# Side-chain swaps in a minibinder against a DUF4351 protein

The target is a DUF4351 domain-containing protein from Bacillota.

Target sequence: MCEAMDRLFQRFEDRGMEKGETIGFEKGKREEKQNTLKEQLKVKLGTLSSSLEKQLTNTSLEKLNELTLNIFNVTNEEDVLKIIN

Starting binder sequence: DPFILPDTPESRAKKKRLKKRLDYLKKKVDELENKEHKKNMEKIMELAYIIVESNNKKIKKEKIKEATKYMAKVVKEPETSGILDLVKLVLLLQ

Predicted starting complex, target first:
């Protein structure tokens, strides 16, 4: 638990440093947001189906921001689909 | 009471680890340049400490909902993005 949690925090911290260098492109904002959400959903749900990963890739920035704000209420993949569809 | 979480050595150790993460993030919040972003992140941090410390699931849910209102004010801002991601991770793990 502690070792896995420390590695997870390190991955997010490294990603955050990389984000600071590449901000300013709207396309990059969406891709960065979807990648972060995929990782956060894996933390909350355990796994993420290939189907949902594909749907997140095609999700608008507006819906990704909505998911970002609602992630704490998500308990399954159906909850995610209701937010992004 | 179904909303009260056990106060065990394991749960106290977890709280301690998560609070150390929040301490680090608070230093990052203190370094923010934009005053409005800093103010909103300070509120989020205040709520995050309460959430991590509480043994009451109802209080945790209420404070997460409140913190989300402040997150909405910074969700699009690049300056706060990395800090916010890590705060959210703390809240997902607690």
């Amino acid at each position: 638990m502690c070792e896995a949690m420390d590695r997870l925090f390190q991955r997010f911290e490294d990603r955050g440093m990389e984000k600071g260098e590449t901000i300013g492109f709207e396309k990059g904002k969406r891709e960065e947001k979807q990648n972060t959400l995929k990782e956060q959903l894996k933390v909350k749900l355990g796994t993420l189906s290939s189907s949902l990963e594909k749907q997140l890739t095609n999700t608008s920035l507006e819906k990704l921001n909505e998911l970002t704000l609602n992630i704490f209420n998500v308990t399954n993949e159906e909850d995610v689909l209701k937010i992004i569809n | 009471d179904p909303f009260i979480l056990p106060d065990t050595p394991e749960s106290r150790a977890k709280k301690k680890r998560l609070k150390k993460r929040l301490d680090y993030l608070k230093k990052k919040v203190d370094e923010l340049e934009n005053k409005e972003h800093k103010k909103n992140m300070e509120k989020i941090m205040e709520l995050a400490y309460i959430i991590v410390e509480s043994n009451n699931k109802k209080i945790k849910k209420e404070k997460i909902k409140e913190a989300t209102k402040y997150m909405a004010k910074v969700v699009k801002e690049p300056e706060t993005s990395g800090i916010l991601d890590l705060v959210k991770l703390v809240l997902l793990l607690q």

All structures and outcomes here are computed predictions, and none has been measured.

## Step 1: L86R

Q: The starting binder is the first parent, meaning the best design so far. What does L86R do in its helix 4?

A: Predicted binding is about the same, so the parent stays. Leucine lies against target F12 and E13. Arginine keeps F12, hydrogen-bonds to its backbone and forms a salt bridge with E13. Losses elsewhere may offset this: binder Y24 loses its hydrogen bond to target E13, and binder S81 and D85 release target K19.

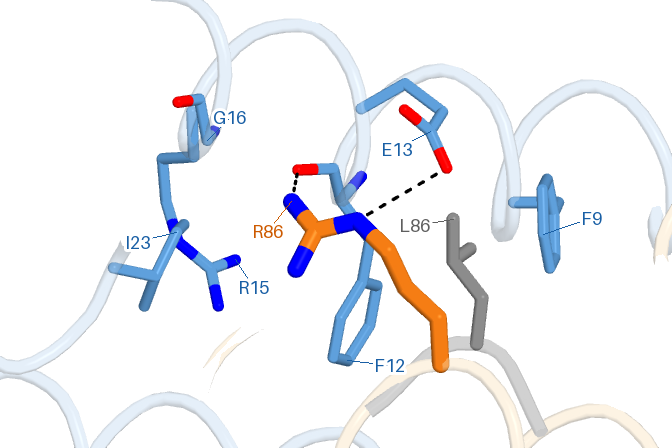
L86R beside target F9, F12 and E13, with the old side chain gray, the new one orange and target residues blue. Here and below, any dashes link polar atoms that lie close in one sampled model; the description keeps to bonds found in a majority of the models.

## Step 2: M71A and L89A

Q: What follows from M71A in helix 3 and L89A in helix 4?

A: A predicted loss, and both swaps are dropped. In the parent, M71 touches target F72, while L89 sits among target L8, F9, F12 and V43. The variant cannot be placed reliably. Reduced hydrophobic contact is a plausible cause, but either swap could be responsible.

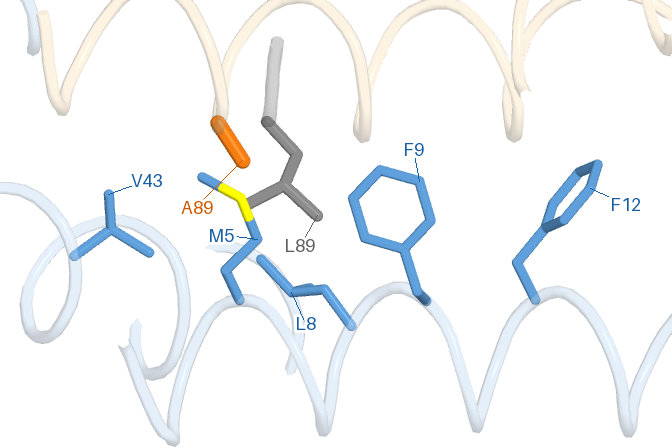
L89A with target M5, L8, F9, F12 and V43.

## Step 3: V90R and L92A

Q: How does helix 4 respond to V90R with L92A?

A: Predicted binding is weaker, and the parent stands. Binder V90 meets target F9, and binder L92 meets target Q40, K44 and F72. The new pose is uncertain, though a charge beside an aromatic ring or a gap left by alanine could each be costly.

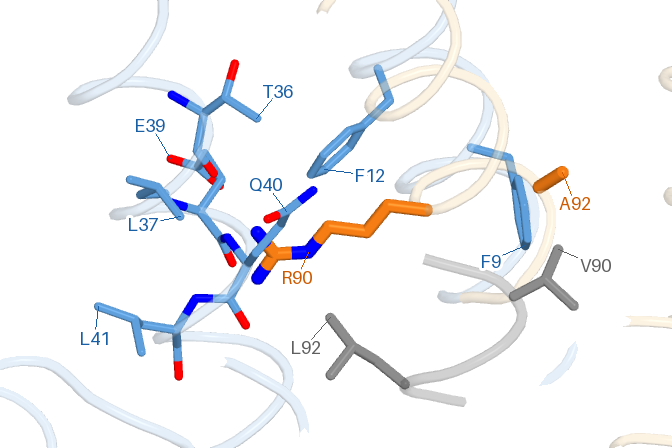
V90R and L92A laid onto the parent's pose, near target F9, F12, T36 and Q40.

## Step 4: D85N

Q: What happens when D85N removes a negative charge from helix 4?

A: The calculation favors it, and it joins the parent. Aspartate touches target T36 and pairs with target K19. Asparagine keeps T36, loses the salt bridge and gains a backbone hydrogen bond to target Q40. Binder L93 also reaches target L8, while binder S81 releases K19. The links to K19 seem dispensable, but the source of the gain is unclear, since the Q40 bond also appears in step 1.

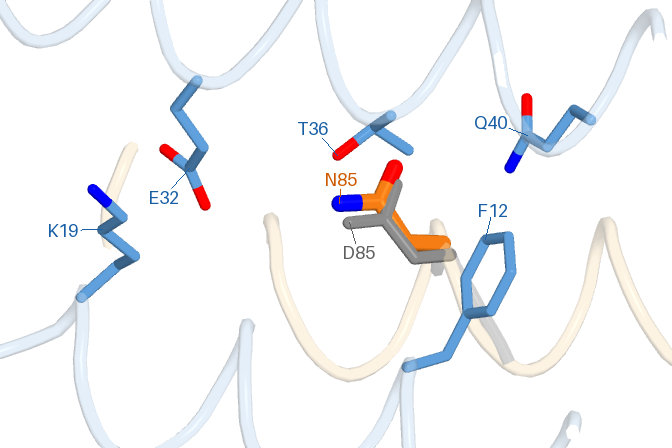
D85N among target F12, K19, E32, T36 and Q40.

## Step 5: L89H and L92Y

Q: L89H and L92Y put rings on helix 4. How do they fare?

A: They bring a large predicted loss and are discarded. The parent's leucines cover target L8, F9 and F12 from position 89, and target Q40, K44 and F72 from position 92. No dependable pose emerges, but rigid, partly polar rings may fit this largely hydrophobic surface poorly.

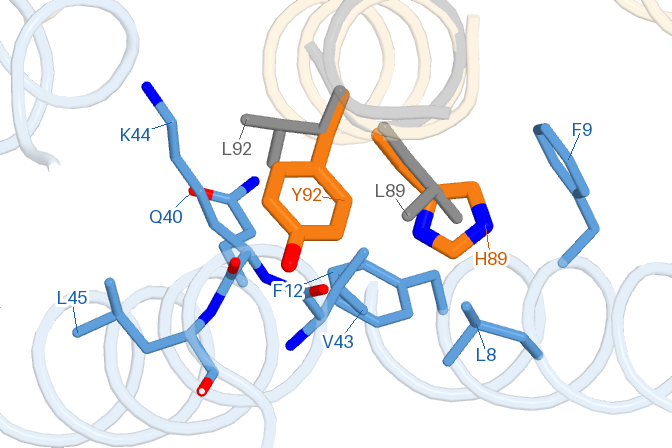
L89H and L92Y overlaid on the parent's pose, with target L8, F9, F12, Q40 and K44.

## Step 6: L86F

Q: What is the effect of L86F in helix 4?

A: It is predicted to destabilize the complex, so leucine stays. Leucine borders both target F12 and the charged target E13, whereas phenylalanine's placement is uncertain. The ring may add awkward bulk while offering the glutamate no polar partner.

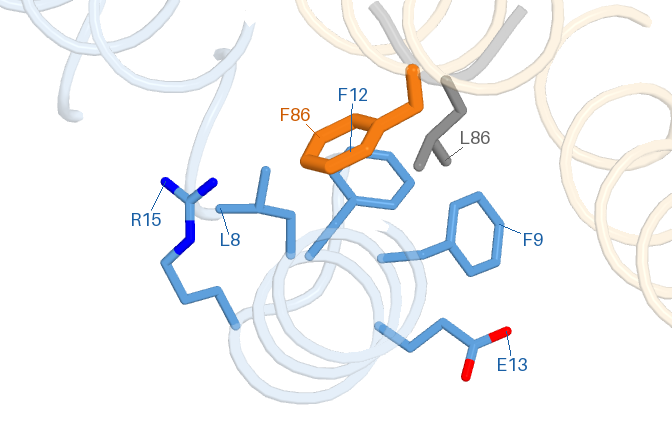
L86F near target L8, F9, F12, E13 and R15.

## Step 7: R17N and L86Q

Q: What comes of two amides, R17N in helix 1 and L86Q in helix 4?

A: Predicted binding is stronger, and both carry forward. Binder N17 still touches target M5 but gives up arginine's salt bridge with target D6. Binder Q86 keeps target F12 and now hydrogen-bonds to target E13, while binder N85 gains a hydrogen bond to target E32. Glutamine plausibly suits this half-polar site, although neither swap is tested alone.

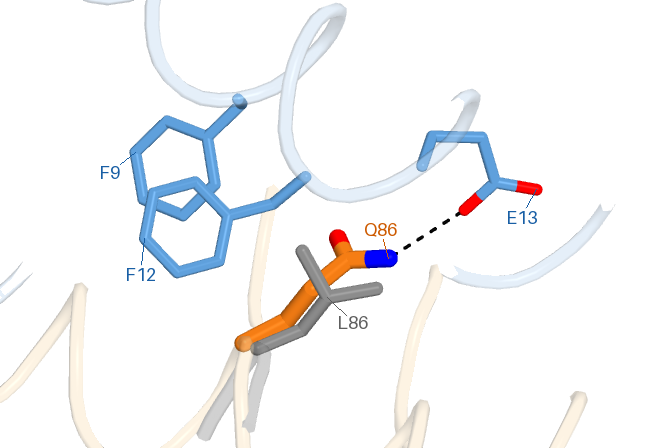
L86Q with target F9, F12 and E13.

## Step 8: D1G, N17R and K88I

Q: How does the binder fare with D1G at its N-terminus, N17R in helix 1 and K88I in helix 4?

A: The predicted gain is large, and this becomes the parent. Position 1 makes no lasting contact either way. The restored R17 trades target M5 for C2 and regains the salt bridge with target D6, which binder R21 loses. Binder N85 also loses its bond to target E32.

Binder K88 lies along target Q40, T68 and F72, hydrogen-bonding to Q40 and the T68 backbone, whereas I88 touches only F72. Isoleucine may avoid the cost of stripping water from a charge, but the credit belongs to the swaps jointly.

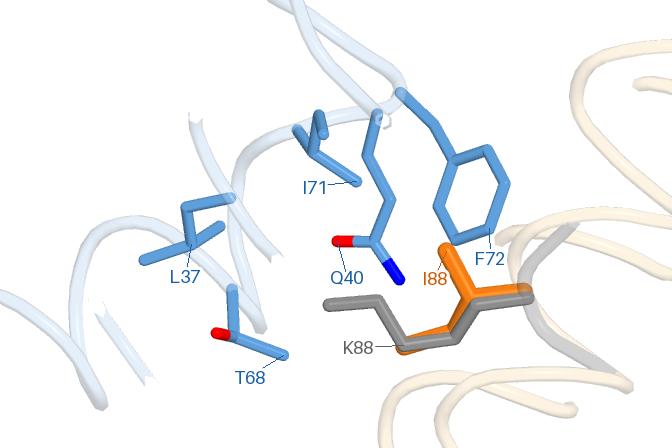
K88I beside target L37, Q40, T68, I71 and F72.

## Step 9: R21K, M45L and N85D

Q: What do R21K, M45L and N85D do in helices 1, 2 and 4?

A: The prediction hardly moves, and the parent is kept. Binder K21 retains arginine's contact with target F9 and adds a salt bridge with target D6. Position 45 has no steady contact. Binder D85 preserves asparagine's contacts but brings a negative charge near target E32, so attraction and repulsion may cancel.

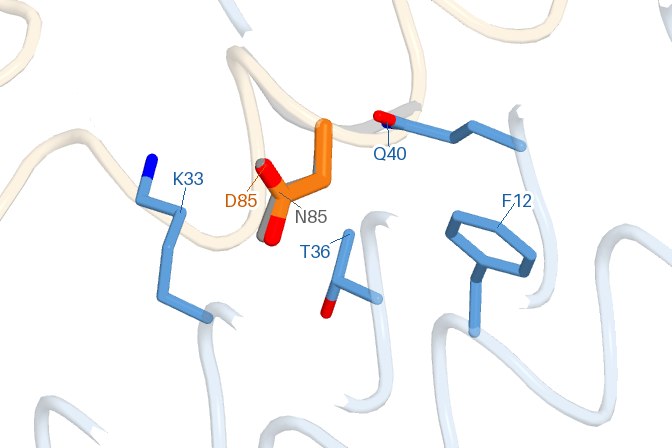
N85D with target F12, K33, T36 and Q40.

## Step 10: Q86F

Q: How does Q86F in helix 4 compare with the parent?

A: The calculation disfavors it, and glutamine remains. Phenylalanine keeps target F9 and F12 and adds L8, but cannot hydrogen-bond to target E13. The binder shifts, gaining helix 1 contacts while its T68 leaves target L69. As in step 6, a larger hydrophobic group seems ill suited here.

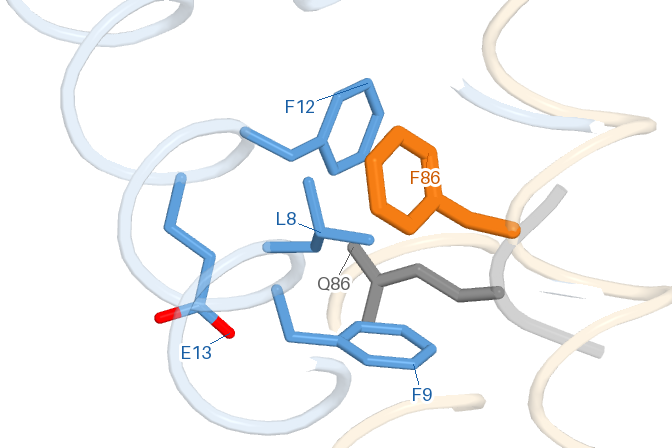
Q86F among target L8, F9, F12 and E13.

## Step 11: N85R

Q: What if N85R adds a positive charge to helix 4?

A: Predicted binding is essentially unchanged, so N85 stays. Arginine keeps target F12, T36 and Q40, and adds contact with target R15, a hydrogen bond to the F12 backbone and a salt bridge with target E32. Binder P78 also reaches target F25. Immobilizing and desolvating a long, charged side chain may cost as much as these contacts return.

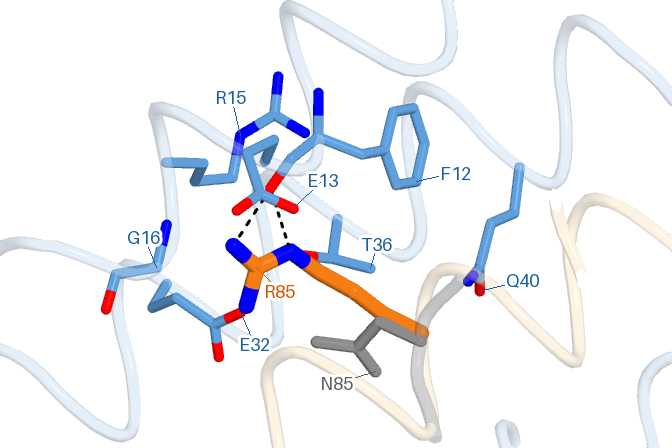
N85R with target F12, R15, E32, T36 and Q40.

## Step 12: L92F

Q: What results from L92F in helix 4?

A: Predicted binding is much weaker, and the swap is dropped. Phenylalanine keeps leucine's contacts with target Q40, K44 and F72 and adds V43 and I71, but binder L93 loses target V43. The ring probably crowds a space that leucine already fills.

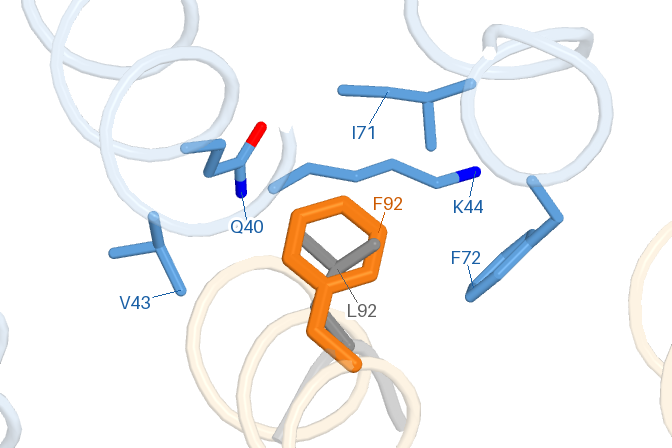
L92F beside target Q40, V43, K44, I71 and F72.

## Step 13: R21M and K76Y

Q: How do R21M in helix 1 and K76Y in the loop after helix 3 fare?

A: The pair is a predicted loss and is left behind. Binder M21 extends from target F9 to L8 and F12, and binder Y76 rests on target N65, which lysine only grazes. The pose moves, separating binder T68 from target L69 and binder L92 from target K44. That rearrangement may outweigh the added contacts.

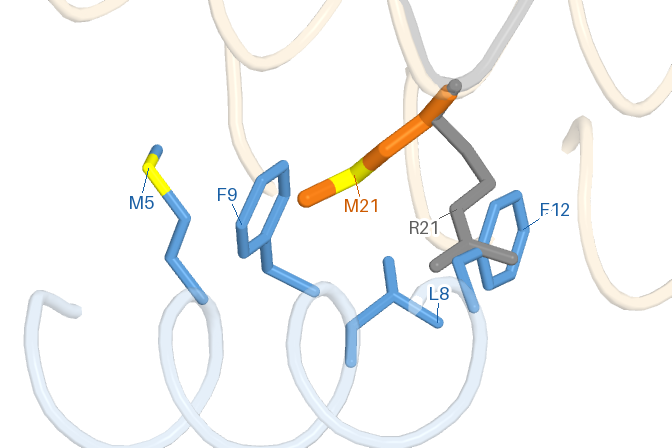
R21M with the old binder laid onto the new pose, near target M5, L8, F9 and F12.

## Step 14: M71E and N85V

Q: What follows from M71E in helix 3 with N85V in helix 4?

A: They are predicted to destabilize the complex greatly, and neither is kept. The parent's M71 touches target F72, and its N85 meets target F12, T36 and Q40. The variant has no trustworthy pose. A charge against F72 could be to blame, as could valine's modest helix propensity.

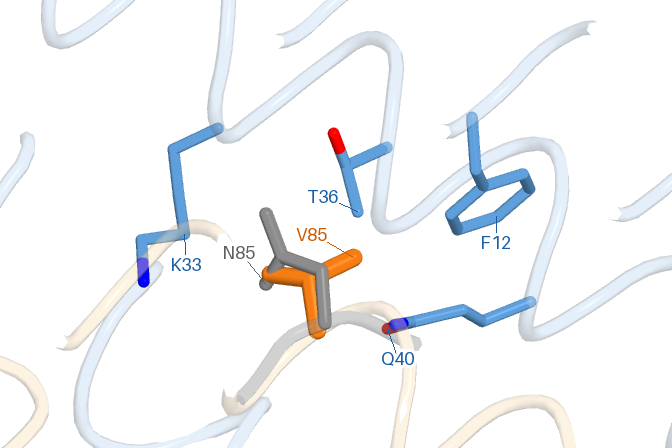
N85V superposed on the parent's pose, with target F12, K33, T36 and Q40.

## Step 15: L89S

Q: What does L89S do in helix 4?

A: The calculation finds little difference, and leucine is retained. Serine still touches target L8 and F12, loses F9 and V43, and hydrogen-bonds to target Q40. That bond may compensate for the lost packing, so step 2 cannot be read as proof that position 89 needs bulk.

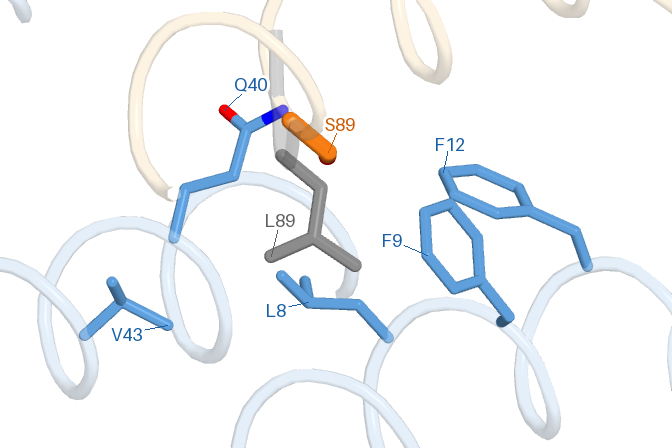
L89S among target L8, F9, F12, Q40 and V43.

## Step 16: Q86T and L92P

Q: How does helix 4 respond to Q86T with L92P?

A: The pair is strongly disfavored by the calculation, so the parent stands. In a shifted pose, binder T86 meets target F9 and I23 but loses F12 and E13. Binder P92 loses target Q40 and K44 and only brushes F72, while binder L93 leaves target V43. Proline lacks a backbone NH and may distort the helix, though its effect is not isolated.

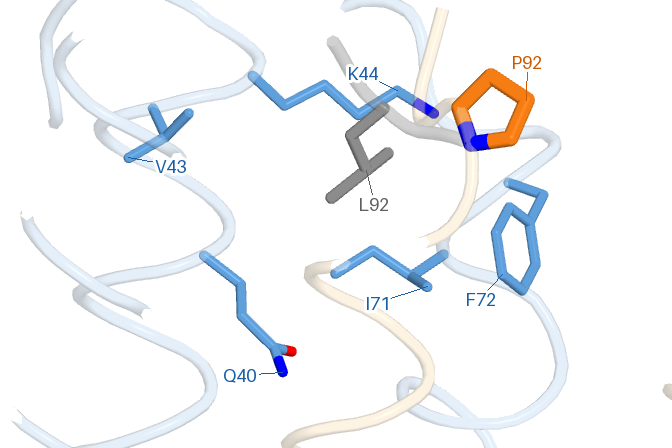
L92P near target Q40, V43, K44, I71 and F72.

## The resulting binder

The best design comes from step 8. It carries D1G, D85N, L86Q and K88I, and its predicted binding is far stronger than the starting binder's.

Final sequence: GPFILPDTPESRAKKKRLKKRLDYLKKKVDELENKEHKKNMEKIMELAYIIVESNNKKIKKEKIKEATKYMAKVVKEPETSGILNQVILVLLLQ

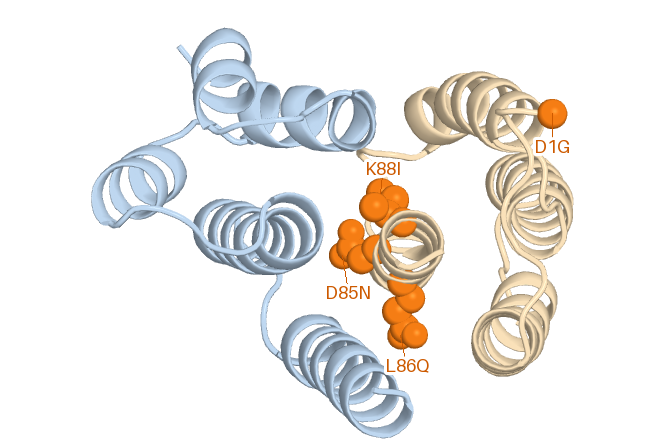
The final complex, with the target pale blue, the binder pale orange and side chains that differ from the start as orange spheres.

## What this target wants

The predictions favor a largely aliphatic binder face against the target's phenylalanines. Binder I64, M71, I88, L91 and L92 surround target F72, while binder L18, L89, V90 and L93 cover target F9. Binder T68, A72 and V75 rest on target L69.

Polar partners complete the modelled interface: binder R17 pairs with target D6, and binder Y24 and Q86 hydrogen-bond to target E13. On the binder, the favored combination has amides at 85 and 86, isoleucine at 88 and leucine at 92. Arginine at 85 and serine at 89 are tolerated without predicted gain.

The calculation disfavors phenylalanine at binder positions 86 and especially 92, even where it adds contacts. Charges at 71 or 90, and alanine, tyrosine or proline at 92, also accompany predicted losses, although that evidence comes only from combined swaps.